# A helical minibinder against a gammaproteobacterial FHA domain

A tyrosine on a surface loop, with a methionine beside it, marks this site on an FHA domain-containing protein from Gammaproteobacteria. Nearby lie charged residues and the target's C-terminal tail. Every structure and outcome here is computed; no binding has been measured.

Target: MRFTTMPKLVHSRDGQFIEDIELKEGRWLIGRRPECDIRVDDETVSGKHALLTATSSVYMEGLLDIHIEDKGSTNGTTVNGKKVKRHMLKHGEILKIGEHEFAMVDEATRGFETTTVVLPD

Starting binder, 91 residues: DDDDEEDERRTRKLMRKRLLKKVKRLKKEMRKVAGKSKKYRRAVRKRLIKKGVKKFRKELKKFAKDDFVEEFADMLEHKMKVYARRLEKAQ

The two are predicted to dock like this:
């Protein structure tokens, strides 16, 4: 039985919170069309923009691997400002689809930071 | 034979197997890091990750295009940073 906090995307636009999207194992189509699992009704988003997949990790027991794949979108899909075709989302990364941002929150897979320093006592 | 999508699937499957093997080996190396301060162990593990990823990237370039190499190198680096944090918390 798993007790870890499930990963989620924090959806915002122009710095304004819209929703939290809790992720579970499966596939989530992101786009403007009403049949998308994560519907973003915005002119800057393609009808079927990107595919988010969450799969049980064979590398780290009890965790999910989260991937984003651009599905040939007009404006592209970026992670932390870099255009991607397929990318594994990490805690703290910002996925951008059109004018919409999705912050990856996944405390269970948070790695140590190169800039994080253990403060003295 | 000319189906690029099928070739990518085969390549990706092979690279996943190699990634799993490399993760297992690096986990073992990281568990051996002992003694001294938390700061010292963190520095050593960071070095192991950097060297391990560099070596993995070089190995993958023998078989795969640059974009696949970078994708899987990024995955290795991430997995090892996560594992290093778990070891640090379990002191």
């Amino acid at each position: 039985m798993r007790f870890t906090t499930m990963p989620k995307l924090v959806h915002s636009r122009d710095g304004q919170f819209i929703e939290d999207i809790e992720l579970k194992e499966g596939r989530w189509l992101i786009g403007r069309r009403p049949e998308c699992d994560i519907r973003v009704d915005d002119e800057t988003v393609s009808g079927k923009h990107a595919l988010l997949t969450a799969t049980s990790s064979v590398y780290m027991e009890g965790l999910l691997d989260i991937h984003i794949e651009d599905k040939g979108s007009t404006n592209g899909t970026t992670v932390n400002g870099k255009k991607v075709k397929r990318h594994m989302l990490k805690h703290g990364e910002i996925l951008k689809i059109g004018e919409h941002e999705f912050a990856m929150v996944d405390e269970a897979t948070r790695g140590f930071e190169t800039t994080t320093v253990v403060l003295p006592d | 034979d000319d189906d690029d999508e099928e070739d990518e699937r085969r390549t990706r499957k092979l690279m996943r197997k190699r990634l799993l093997k490399k993760v297992k080996r690096l986990k073992k190396e990281m568990r051996k890091v002992a003694g001294k301060s938390k700061k010292y162990r963190r520095a050593v593990r960071k070095r192991l990750i950097k060297k391990g990823v560099k070596k993995f990237r070089k190995e993958l370039k023998k078989f795969a295009k640059d974009d696949f190499v970078e994708e899987f190198a990024d995955m290795l680096e991430h997995k090892m940073k996560v594992y290093a944090r778990r070891l640090e918390k379990a002191q």

Initially, the binder's first helix lies against target Y59, its second touches target F112, and its third supplies most of the contacts. Each step alters the template, the best design so far, and is compared with it. Only a higher-ranking variant replaces it.

## The third helix and its neighbours

Step 1 changes K to R at position 58, H to F at 78 and R to Y at 85, and ranks far lower. Binder H78 lay against target K90, R85 hydrogen-bonded to target R110's backbone, and K58 had no stable partner. The variant has no reliable pose, and no single change can be blamed.

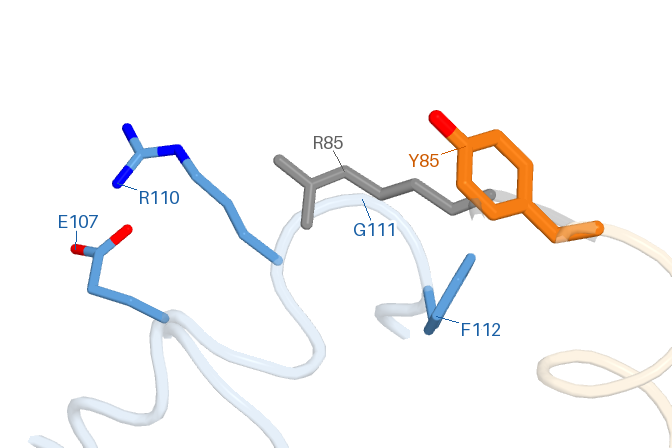
R to Y at 85 near target R110, G111 and F112, with the old side chain gray, the new orange and the target blue. Throughout, dashed lines are the polar contacts of just the one model drawn; some don't hold up in repeat predictions, and the text doesn't count them.

In step 2, K to D at position 79 ranks far lower, leaving the binder without a trustworthy placement. The lysine hydrogen-bonded to target S57, touched Y59 and M88, and formed a salt bridge with D65. An aspartate probably repels that acid.

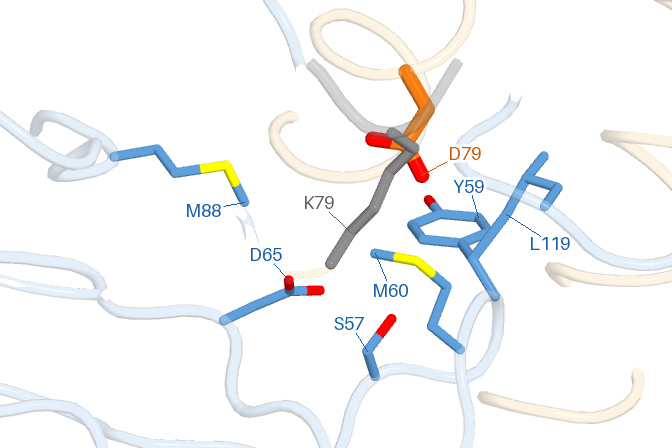
K to D at 79 near target S57, Y59, D65 and M88.

Step 3 combines L to D at position 20, H to F at 78 and R to Y at 85; it ranks higher and becomes the template. The pose shifts. Binder F78 reaches target M88, K90, T109 and F112; Y85 rests on G111 and F112, removing a positive charge near R110; D20 touches V58 and Y59. Aromatic packing plausibly helps, but both rings also featured in step 1, so their value seems to depend on context.

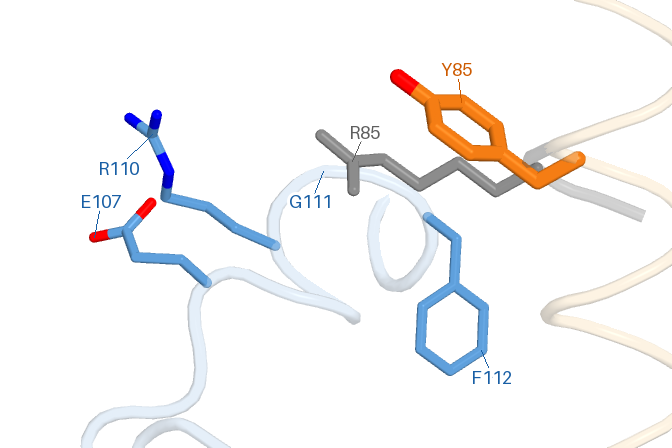
R to Y at 85 beside target R110, G111 and F112.

## Around the target's D65

Step 4, R to W at position 16, ranks far lower, with no dependable pose. In this template the arginine lies on target T55 and pairs with D65, a salt bridge tryptophan cannot make.

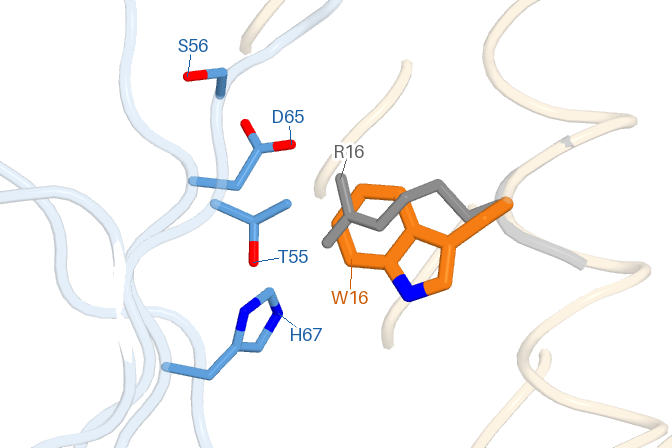
R to W at 16, overlaid on the earlier pose, near target T55, D65 and H67.

Changing R to Q at position 47, K to R at 50 and K to R at 79 ranks far lower in step 5. Binder R47 paired with target D121, K79 engaged S57, M60 and D65, and K50 had no lasting contact. No convincing complex emerges; losing the D121 bridge is one possible cause.

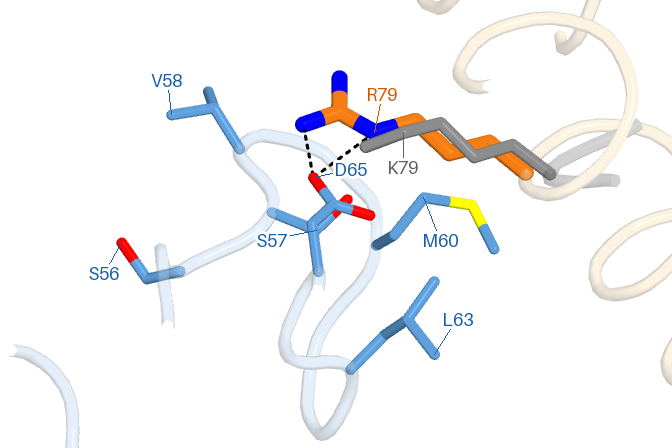
K to R at 79 near target S57, M60 and D65.

Step 6, K to F at position 79, ranks higher and is carried forward. Giving up the lysine's bonds to target S57 and D65, the ring packs against Y59, M60, D65 and M88. This largely hydrophobic patch apparently suits a ring better than a charge. As the pose shifts, binder V23 meets target Y59, and binder R16 loses its own bridge to D65.

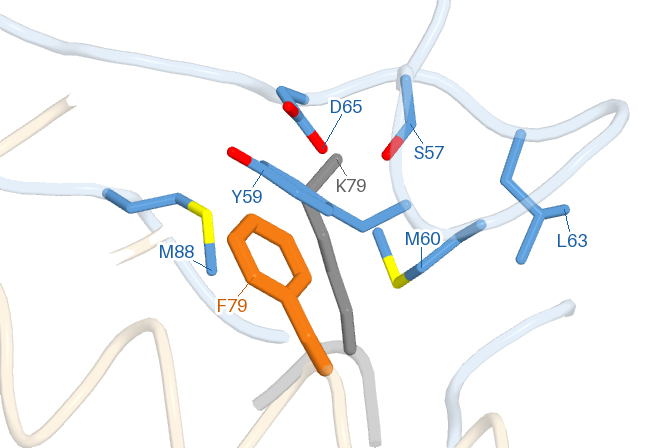
K to F at 79 among target Y59, M60, D65 and M88.

## The charged edge and the tail

With D to W at position 74, step 7 ranks far lower and the placement becomes uncertain. The aspartate only grazed target H87 and K90, so lost contacts explain little; perhaps the large indole does not fit.

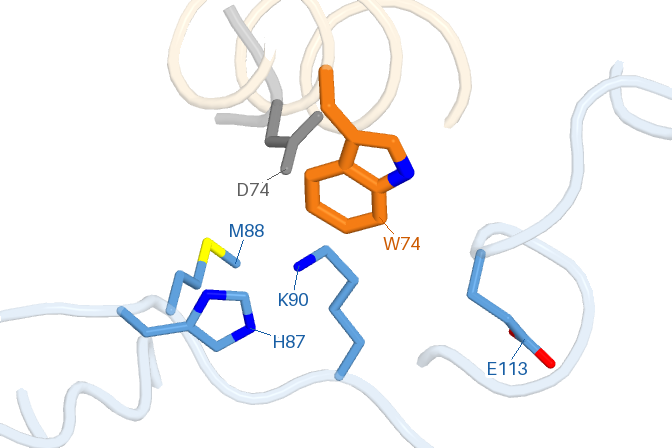
D to W at 74 near target H87 and K90.

Step 8, R to M at position 42, ranks about level, so the template stands. The arginine touched target L119 and hydrogen-bonded to P120's backbone; methionine lies on V117 and L119. Binder K38 picks up a bond to P120, possibly compensating.

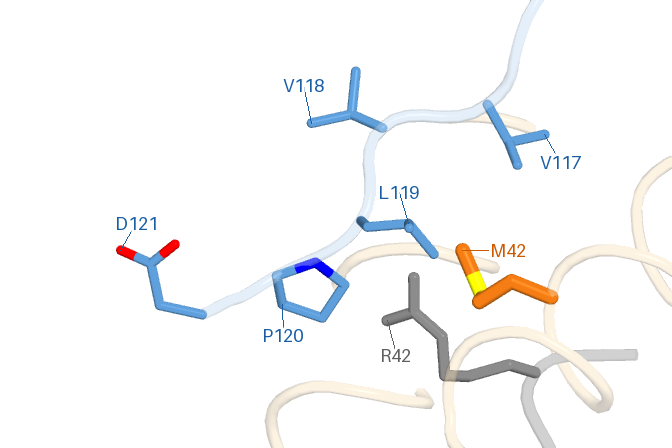
R to M at 42 along target V117, L119 and P120.

F to D at position 68 ranks higher in step 9 and is kept. The phenylalanine had no persistent target contact, and the aspartate merely brushes target R86, whose salt bridge passes from binder E71 to E8. Negative charge near that arginine may help, though the direct contact is slim evidence.

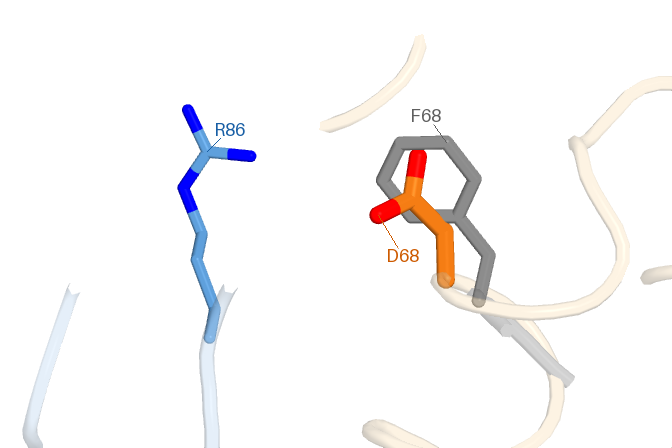
F to D at 68 near target R86.

## The third helix, from the loop to the tail

Step 10 changes F to Y at position 79 and ranks lower. Tyrosine keeps the ring's packing partners and adds a hydrogen bond to target D65, but the pose moves. The bond may not repay the cost of accommodating a hydroxyl.

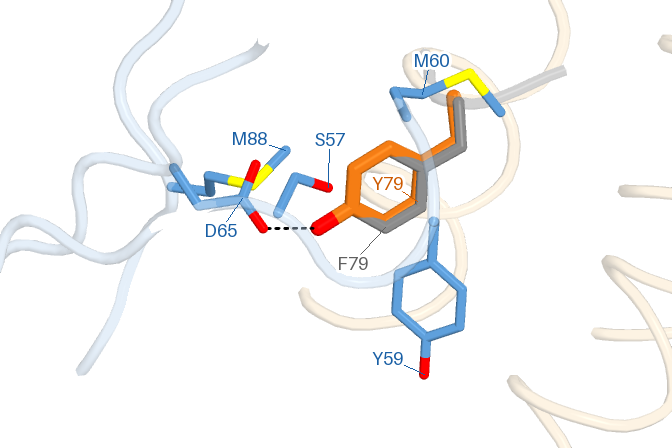
F to Y at 79 beside target Y59, M60, D65 and M88.

In step 11, K to N at position 81 ranks lower. Lysine hydrogen-bonded to target T114's backbone and lay along V117, whereas asparagine only skims F112 in a shifted pose. It is probably too short to hold the tail.

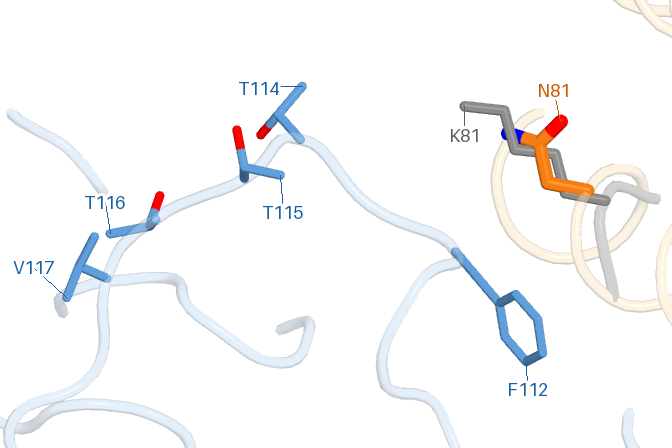
K to N at 81 near target F112, T114 and V117.

Step 12 changes D to A at position 20, E to D at 71 and D to E at 74; the ranking is essentially unchanged, and the template stays. Position 20 trades a hydrogen bond to target Y59 for packing, 71 leaves target R86 to bond with H87, and 74 swaps its K90 salt bridge for proximity to the like-charged E93. Gains and losses may cancel.

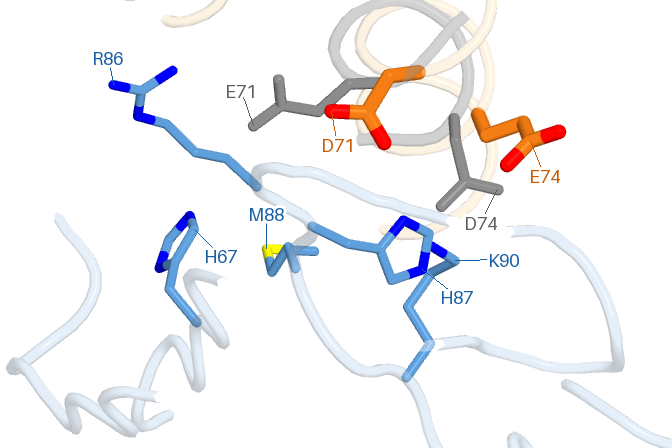
E to D at 71 and D to E at 74 near target R86, H87 and K90.

## The first helix and the Y59 loop

Step 13 brings D to E at position 7, R to W at 16 and Y to F at 83, and ranks higher, giving a new template. Positions 7 and 83 make no regular target contact before or after. Binder W16 packs on target H67, where the arginine just grazed Y59. Unlike in step 4, there is no D65 bridge to lose, which may explain the difference, though tryptophan cannot be credited alone.

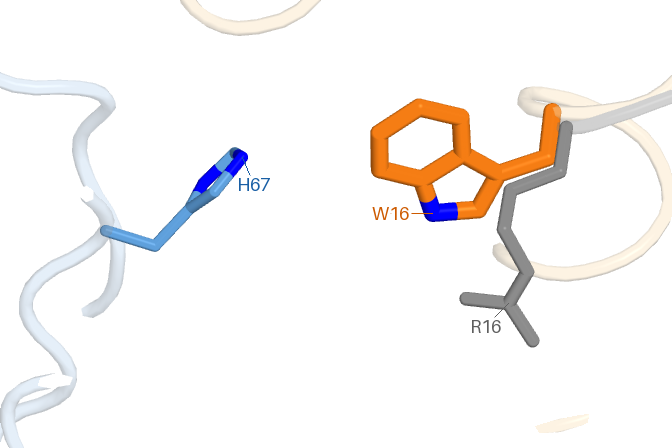
R to W at 16 against target H67.

V to K at position 23 ranks far lower in step 14. Valine packed against target Y59; lysine bonds to its backbone instead, the pose shifts, and binder D20 loses hold of that tyrosine. A compact nonpolar group seems better suited here.

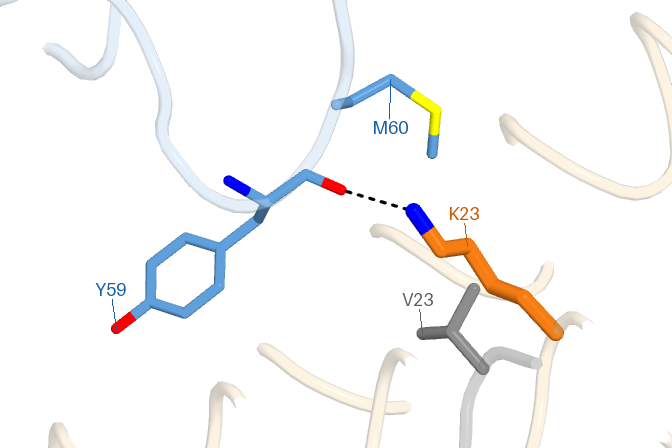
V to K at 23 near target Y59 and M60, with the old binder overlaid on the new pose.

Step 15, F to M at position 79, ranks lower. Methionine retains target Y59 and M60 but loses D65 and M88, suggesting that a flexible chain fills this space less well than the ring.

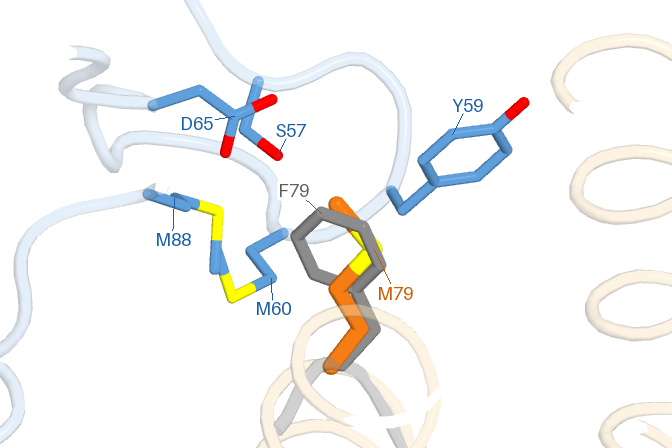
F to M at 79 among target Y59, M60, D65 and M88.

## The flanks of the site

Step 16 changes I to V at position 49, R to N at 86 and K to G at 89, and ranks far lower. Binder I49 touched target V117, binder R86 hydrogen-bonded to E61's backbone, and K89 grazed P120. None of the smaller replacements keeps a stable contact, and the pose shifts; their separate effects are unresolved.

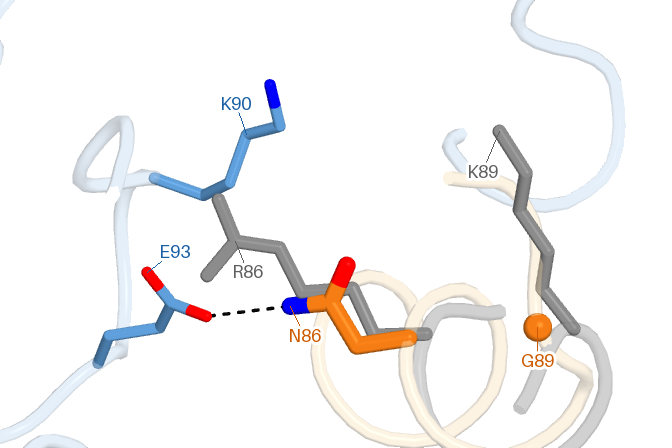
R to N at 86 and K to G at 89, with target K90 and E93 and the old binder overlaid on the new pose.

## The whole interface

The best design comes from step 13, retaining the changes of steps 3, 6 and 9. It ranks far higher than the start, with a confidently predicted interface.

Its sequence: DDDDEEEERRTRKLMWKRLDKKVKRLKKEMRKVAGKSKKYRRAVRKRLIKKGVKKFRKELKKFAKDDDVEEFADMLEFFMKVFAYRLEKAQ

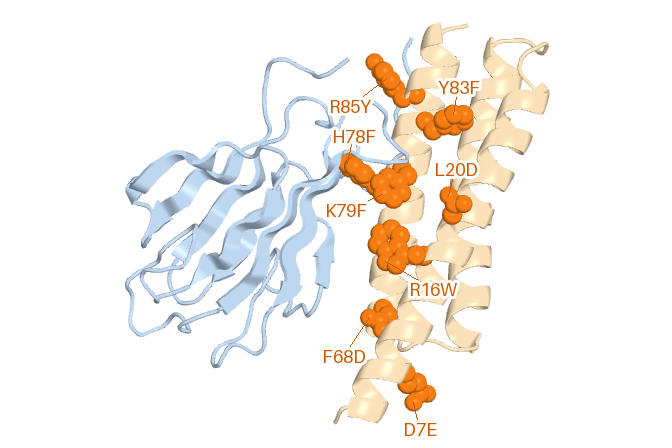
The final complex, target pale blue and binder pale orange, with side chains differing from the start as orange spheres.

The predictions favor an aromatic core on the third helix. Binder F79 covers target Y59, M60 and M88, outranking lysine, tyrosine and methionine there. Binder F78 spans target M60, M88 and F112, and Y85 meets F112, L119 and P120, though neither ring was tried alone.

Around that core, the models favor nonpolar V23 against target Y59, a long K81 reaching the tail's backbone, and aspartate over phenylalanine at 68, near target R86. Binder W16 suits target H67 in this pose, while position 42 tolerates arginine or methionine. They argue against an acid at 79, tryptophan at 74, lysine at 23, and shortening 49, 86 and 89 together.